A nanobody against transcription elongation factor GreA

The starting design is a nanobody that lays all three CDR loops, and a little framework, across strands and loops of the bacterial transcription elongation factor GreA.

Target sequence: MDSDEVSIGKTVTFVELPDGDEEEYTIVGSAEADPFSGKISNDSPIAQALIGKVKGDEVTITTPGGDMLVKIVRVEQA

Starting nanobody: QVQLQESGGGLVQAGGSLRLSCAASGRTISNRPVGWFRQAPGKEREFVATIVAVIDATYYTDSVKGRFTISRDNAKNTVYLQMNSLKPDDTAVYYCAASRRLLTNFDDPEGYDYWGQGTQVTVSS

Computed backbone of the complex, before any changes:
Amino acid sequence: MDSDEVSIGKTVTFVELPDGDEEEYTIVGSAEADPFSGKISNDSPIAQALIGKVKGDEVTITTPGGDMLVKIVRVEQA
Amino acid sequence: QVQLQESGGGLVQAGGSLRLSCAASGRTISNRPVGWFRQAPGKEREFVATIVAVIDATYYTDSVKGRFTISRDNAKNTVYLQMNSLKPDDTAVYYCAASRRLLTNFDDPEGYDYWGQGTQVTVSS
């Protein structure tokens, strides 16, 4: 089931533009977080950049490695 | 696709230093985890060090802490492993690896999708 916006309890799939591959993360509460297995806390920087966005949005995620531009390709109930 | 090329290996006396380089081509990996693994004859490949750029974190296996430093140069799309105070037990083929994902199990070879050919490091006593 597709959902309209990224929030806690969603699995978000995005690609880094222009030529990245799809990757997905499930947004969870901090107690359930396991970022190296793809479960990121809703208060993490990656999740915070994505929360409130919808499929098709281009989003800049700011990281210590630099900014990255991603496009959201799916938002699904986890 | 990403191609990784290690360089900087060689023969060095115990107590010496080497700097390994892992140059990436095909696409930028500035935000992707990059790790170093090593394999000595007759042993399984083991984790050495990883840099996880999106959280500005570095991780090391216990036997190299304080002696090895992983770093990156985004302008050159290159990751380095500075190896100081080398010991004969550090003798191995060193492999560079990169992940397609922003976050991965940093000490698990299965968390990495691209691998270099390896560079030999030999530490004589």

Numbering runs sequentially along each chain and follows no antibody scheme. In CDR3, Leu102 and Leu103 cover a largely hydrophobic surface that includes GreA's Phe14, Tyr25, Pro35, Phe36 and Met68. CDR2 reaches from the target's Phe36 to its Thr63–Gly65 loop, whose backbone also hydrogen-bonds to framework residues Arg72 and Asn74. The nanobody's Arg32 and Arg100 pair with acidic target side chains.

Structures and outcomes are computed, not measured: changes in binding reflect how a prediction model scores each interface. Each mutant is made from, and compared with, the best design so far, called the template.

1. With serine in place of Ala57 in CDR2, the mutant scores about level with the template, which is kept. Neither side chain has a lasting contact with GreA, so the hydroxyl has no evident partner. The nanobody's Arg72 loses its hydrogen bond to the target backbone at no apparent cost.

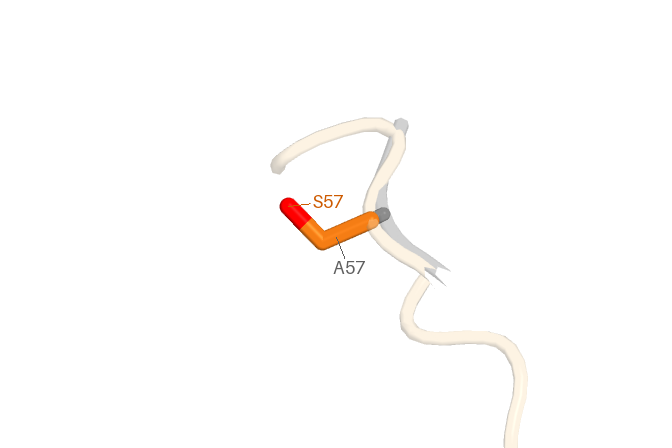
Serine (orange, new) in place of Ala57 (gray, old), with no target residue, blue in other close-ups, near enough to draw. The close-ups each come from a single predicted structure, whose polar contacts are dashed; the text counts only contacts that most of the models share.

2. Valine in place of Asp56 in CDR2 scores below the template. Both residues rest against GreA's Pro64, but the framework hydrogen bonds from Arg72 and Asn74 disappear, and the nanobody's Leu103 leaves target Phe36. A branched, nonpolar residue here may disturb how the nanobody sits.

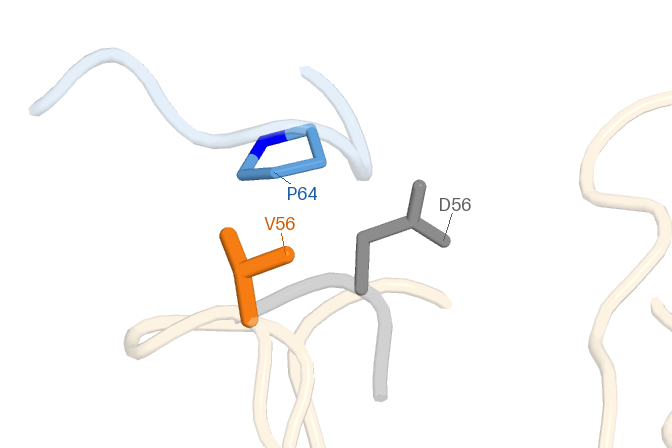
Valine in place of Asp56, beside target Pro64.

3. Putting isoleucine in place of Val54 in CDR2 drops the score below the template's. The longer side chain keeps GreA's Thr63 and reaches its Ile46, while Arg27 in CDR1 gains a salt bridge to target Asp19. These added contacts do not explain the decline.

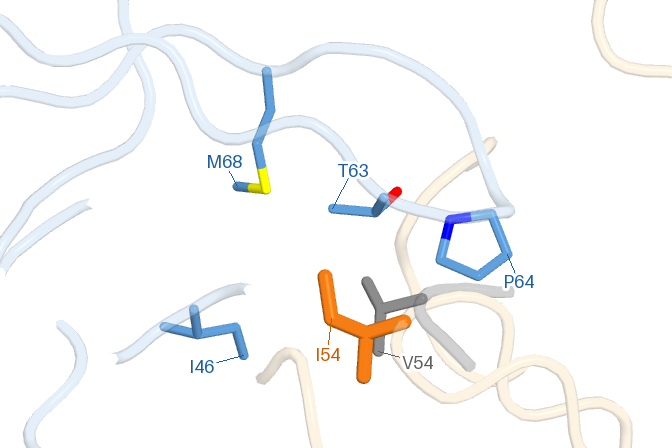
Isoleucine in place of Val54, with target Ile46, Thr63, Pro64 and Met68.

4. A mutant with threonine in place of Leu103 in CDR3 scores below the template. Leucine spans GreA's Tyr25, Pro35 and Phe36, whereas threonine keeps only the proline and hydrogen-bonds to its backbone. The new polar bond seems a poor exchange for covering the aromatic rings.

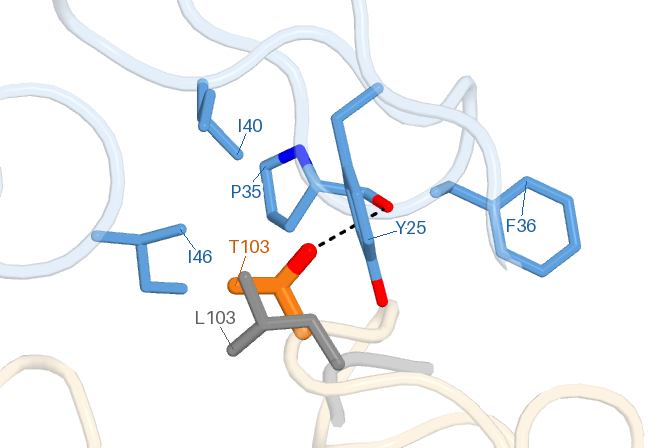
Threonine in place of Leu103, with target Tyr25, Pro35 and Phe36.

5. Valine in place of Thr104 in CDR3 comes in below the template. The swap trades a hydroxyl for a methyl, and both residues merely graze GreA's Phe36. The salt bridge from the nanobody's Arg27 appears again, and the contacts offer no clear reason for the loss.

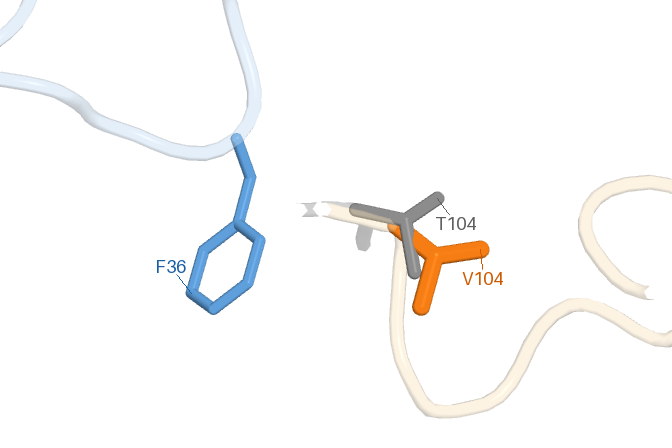
Valine in place of Thr104, near target Phe36.

6. This mutant carries phenylalanine in place of Leu103, proline in place of Thr104 and asparagine in place of Asp113, all in CDR3, and it scores above the template. The ring keeps leucine's partners and adds GreA's helix residue Ile46. Pro104 only brushes target Phe36, and position 113 has no stable contact before or after. Elsewhere, Arg27 pairs with target Asp19 and Asn31 bonds to the backbone of target Asp67, while Leu102 loses its backbone bond to target Tyr25. Fuller hydrophobic packing is a plausible cause, but this mutant alone cannot assign credit. All three substitutions enter the template.

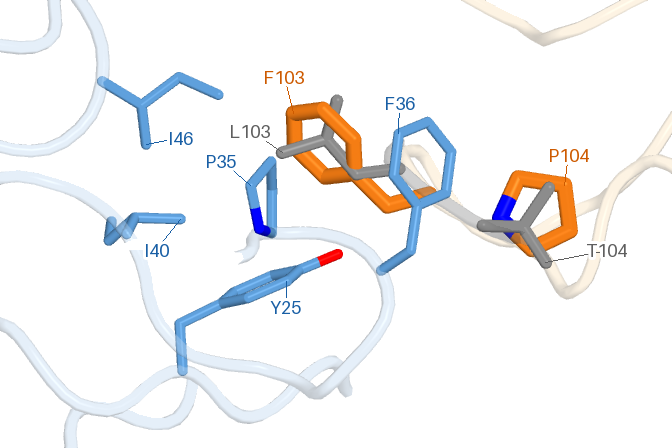
Phenylalanine in place of Leu103 and proline in place of Thr104, with target Tyr25, Pro35, Phe36 and Ile46.

7. Combining phenylalanine in place of Arg32, isoleucine in place of Val54 and glycine in place of Asp56 gives a score below the template's. In CDR1, the uncharged ring forfeits arginine's salt bridges to GreA's Glu16 and Glu23. In CDR2, glycine all but lets go of target Pro64, and isoleucine again reaches target Ile46. Any of the three could contribute, and the isoleucine has already scored lower alone.

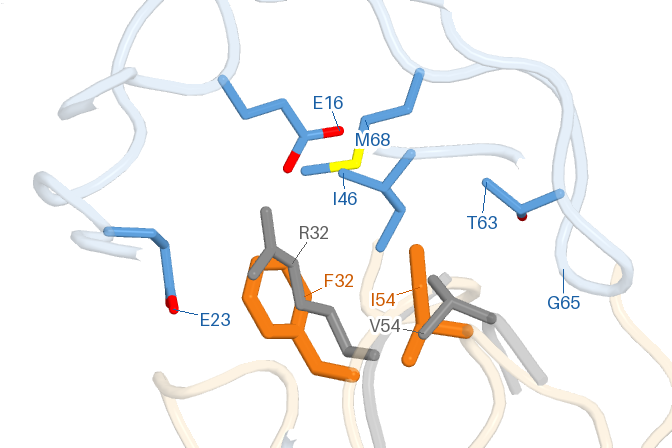
Isoleucine in place of Val54 and phenylalanine in place of Arg32, with target Glu16, Glu23, Ile46 and Thr63.

8. Valine in place of Phe103 scores far below the template. It retains GreA's Tyr25 and Pro35, adding a backbone hydrogen bond to the former, but falls short of its Phe36 and Ile46. CDR2 loses contacts with target Phe36 and Gly65 and gains others along target Ser44–Ile46, suggesting that the smaller residue lets the interface shift.

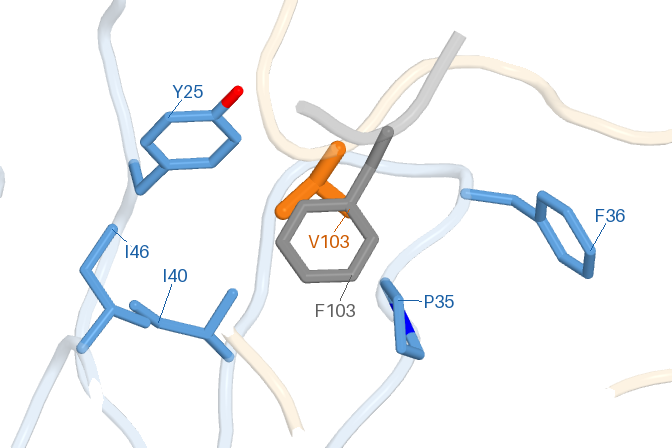
Valine in place of Phe103, with target Tyr25, Pro35, Phe36 and Ile46.

9. With glycine in place of Asn31, arginine in place of Tyr59 and isoleucine in place of Leu102, one in each CDR, the score falls far below the template's. In the template, Asn31 hydrogen-bonds to GreA's Thr63 and Asp67, Tyr59 leans on its Phe36, and Leu102 lies against its Phe14, Glu23 and Met68. The mutant cannot be placed reliably on the target, so its contacts are unknown and no one substitution can be blamed.

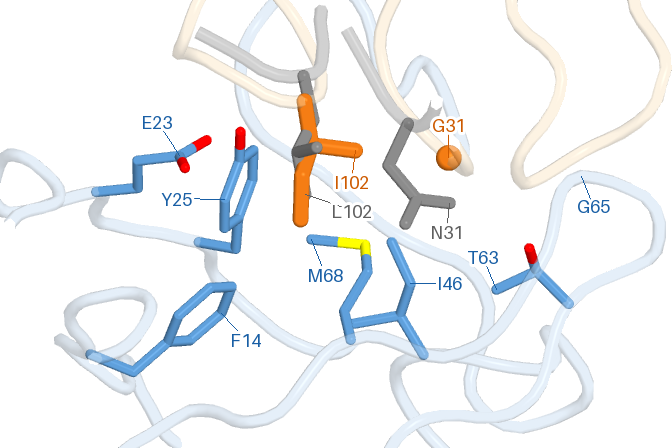
Isoleucine in place of Leu102 and glycine in place of Asn31, with target Phe14, Glu23, Thr63 and Met68.

10. Histidine in place of Arg27, tryptophan in place of Val54 and tyrosine in place of Arg101 together score far below the template. Beforehand, Arg27 pairs with GreA's Asp19, Val54 sits against its Thr63, and Arg101 in CDR3 skims its Glu23 and Tyr25. No dependable arrangement emerges for the mutant. Crowding by tryptophan would fit the earlier result with isoleucine, but that remains a guess.

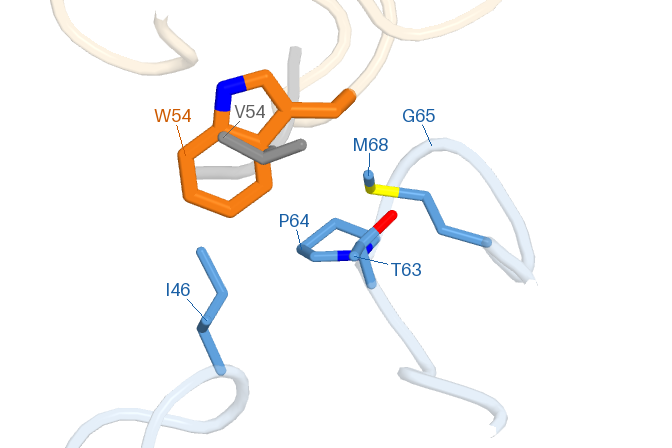
Tryptophan in place of Val54, with target Ile46, Thr63, Pro64 and Met68.

11. Serine in place of Phe103 sends the score far below the template's. The ring it replaces covers GreA's Tyr25, Pro35, Phe36 and Ile46, and without it the nanobody's position becomes uncertain. A small polar residue presumably leaves that hydrophobic patch unfilled.

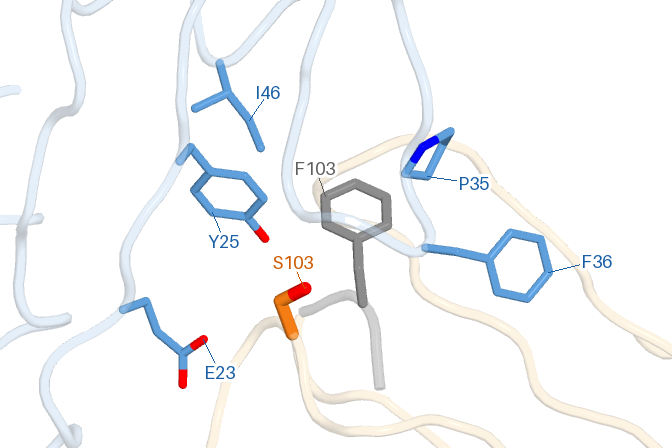
Serine in place of Phe103, with target Tyr25, Pro35, Phe36 and Ile46.

12. Restoring leucine in place of Phe103 scores below the template. Leucine holds GreA's Tyr25, Pro35 and Phe36, with a backbone bond to the tyrosine, but misses its Ile46. The nanobody's Asn31, Arg72 and Asn74 also lose bonds to the target backbone. Because Pro104 and Asn113 remain in CDR3, this reversion shows that phenylalanine itself contributes to the predicted binding.

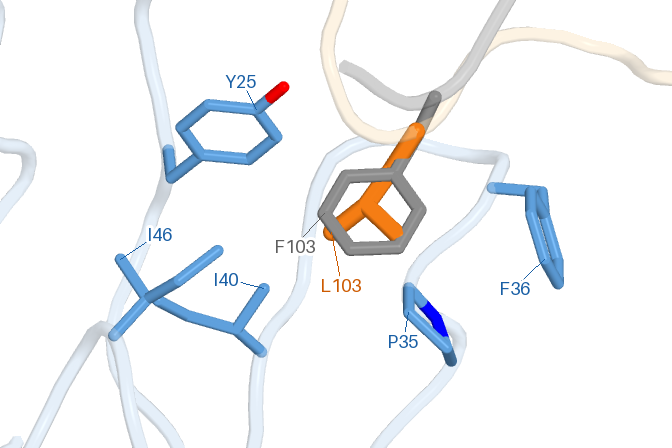
Leucine in place of Phe103, with target Tyr25, Pro35, Phe36 and Ile46.

13. Tyrosine in place of Phe106 in CDR3 scores above the template and is carried forward. Either ring lies against GreA's Phe36, and no new contact appears. The hydroxyl may suit a partly exposed site, though the contacts leave the gain unexplained.

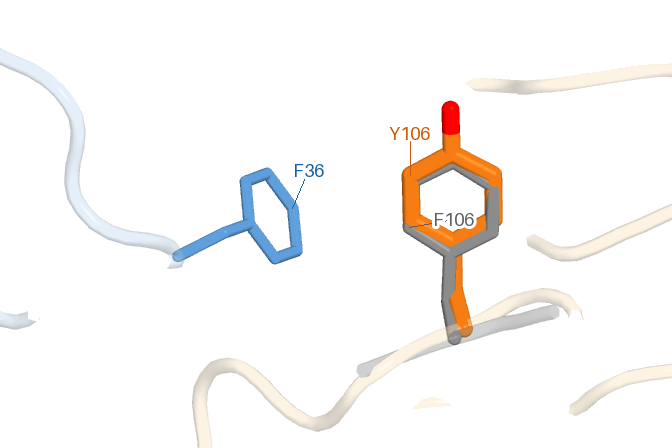
Tyrosine in place of Phe106, beside target Phe36.

14. The mutant with tryptophan in place of Pro104 scores far below the template. Both residues make only glancing contact with GreA's Phe36, so the cause is not evident at the interface. Exchanging a rigid proline for a bulky residue might unsettle CDR3 next to Phe103.

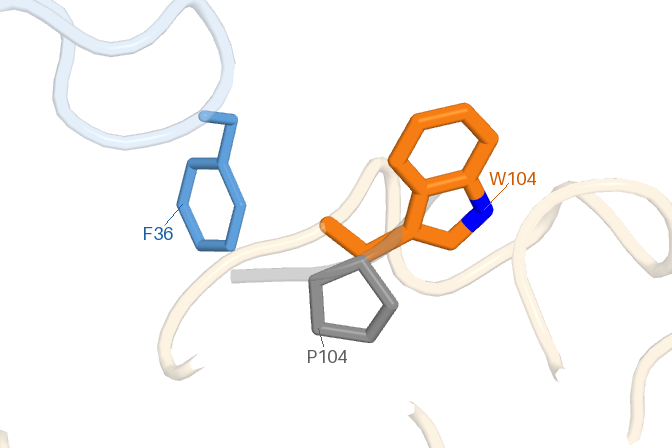
Tryptophan in place of Pro104, near target Phe36.

15. Tyrosine in place of Arg32 in CDR1 lifts the score above the template's, and this mutant becomes the template. The salt bridges to GreA's Glu16 and Glu23 give way to a ring that lies against that same Glu16 and hydrogen-bonds to it. Packing combined with a directed polar bond apparently serves this acidic spot better than a flexible positive charge.

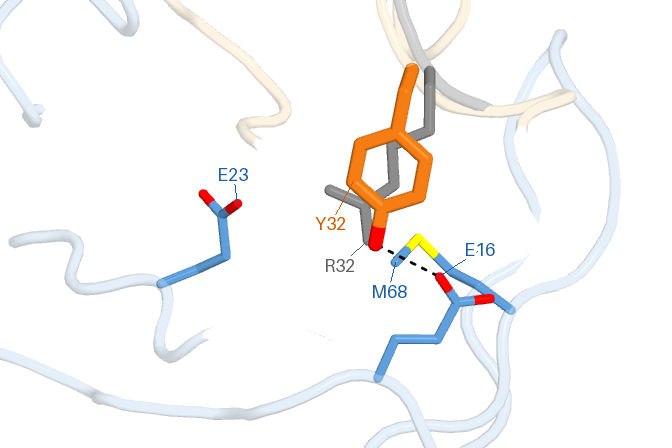
Tyrosine in place of Arg32, with target Glu16, Glu23 and Met68.

16. With isoleucine in place of Phe103, the mutant lands far below the template. It keeps GreA's Pro35 and Phe36, but loses its Ile46 and holds its Tyr25 only by a backbone hydrogen bond. In CDR2, Val52 and Ala53 lose their contacts, as they do with valine here. Since leucine costs less, branching close to the backbone seems especially ill suited to this site.

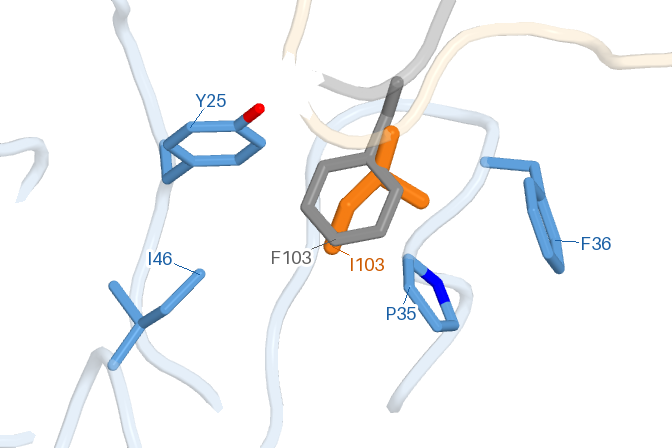
Isoleucine in place of Phe103, with target Tyr25, Pro35, Phe36 and Ile46.

17. Phenylalanine in place of Tyr32 scores below the template. The ring still meets GreA's Glu16 but cannot hydrogen-bond to it, and the neighboring Asn31 trades contacts with target Gly65 and Gly66 for a bond to the backbone of target Asp67. Only the hydroxyl has been removed, which argues that its bond matters.

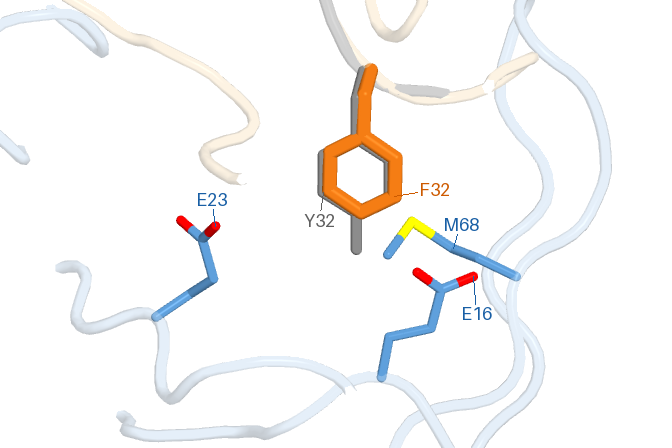
Phenylalanine in place of Tyr32, with target Glu16, Glu23 and Met68.

18. A mutant bearing arginine in place of Tyr32, leucine in place of Val52 and phenylalanine in place of Leu102 scores far below the template. Arginine recovers its salt bridges, and the two enlarged residues keep their former partners, but the nanobody's Phe103 loses target Ile46. Extra bulk may displace that ring, and arginine already scores below tyrosine, but the effects cannot be separated.

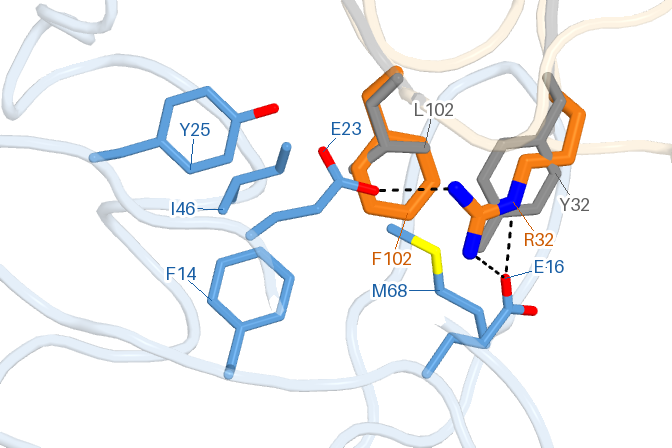
Phenylalanine in place of Leu102 and arginine in place of Tyr32, with target Phe14, Glu16, Glu23 and Met68.

19. Asparagine in place of Asp56 leaves the score essentially unchanged, and the template stands. The two similarly shaped residues both rest on GreA's Pro64, so the negative charge appears dispensable.

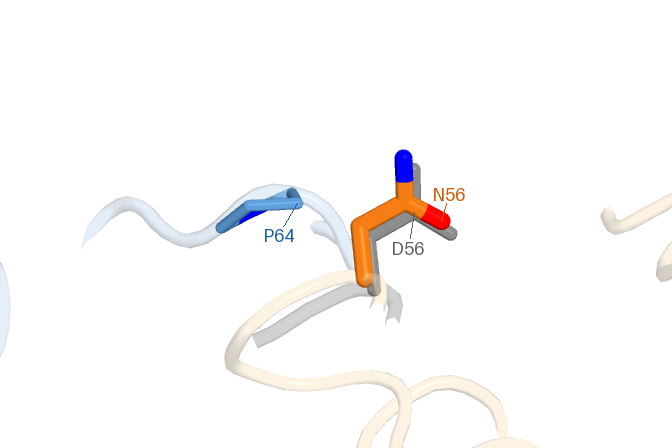
Asparagine in place of Asp56, beside target Pro64.

The best design is mutant 15, which differs from the start by Tyr32, Phe103, Pro104, Tyr106 and Asn113. It scores far above the starting nanobody, and its interface is predicted with confidence.

Final nanobody: QVQLQESGGGLVQAGGSLRLSCAASGRTISNYPVGWFRQAPGKEREFVATIVAVIDATYYTDSVKGRFTISRDNAKNTVYLQMNSLKPDDTAVYYCAASRRLFPNYDDPEGYNYWGQGTQVTVSS

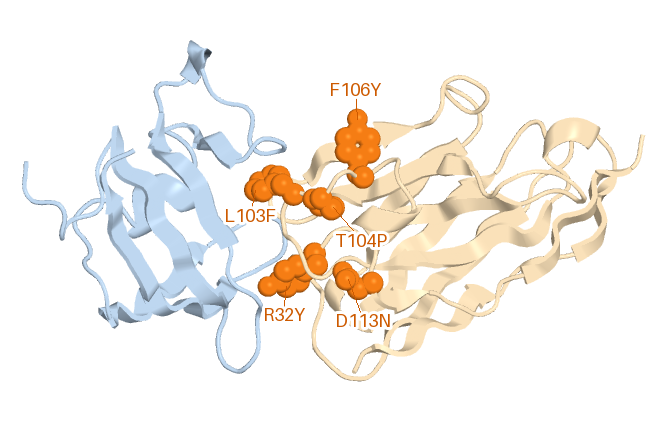
The final complex, with GreA pale blue, the nanobody pale orange and the side chains that differ from the start as orange spheres.

Against this face of GreA, the predictions most clearly favor phenylalanine at nanobody position 103, spanning the target's Tyr25, Pro35, Phe36 and Ile46. Leucine is a step down, and small, polar or beta-branched residues fare worse still. They also favor tyrosine at 32, offering both ring and hydroxyl to target Glu16, and tyrosine at 106, against target Phe36. Around these, the modelled interface keeps Leu102 on target Phe14 and Met68, Arg27 and Arg100 paired with target Asp19 and Asp21, and hydrogen bonds from the nanobody's Ser30, Asn31, Ala53, Arg72 and Asn74 to the target's Thr63–Gly66 loop, though none of those residues is varied alone.

In CDR2, the predictions prefer valine to isoleucine at 54, and aspartate or asparagine to valine at 56. They disfavor tryptophan in place of the nanobody's Pro104 and, less certainly, added bulk at 52 and 102. An extra contact or salt bridge is not enough by itself to improve predicted binding.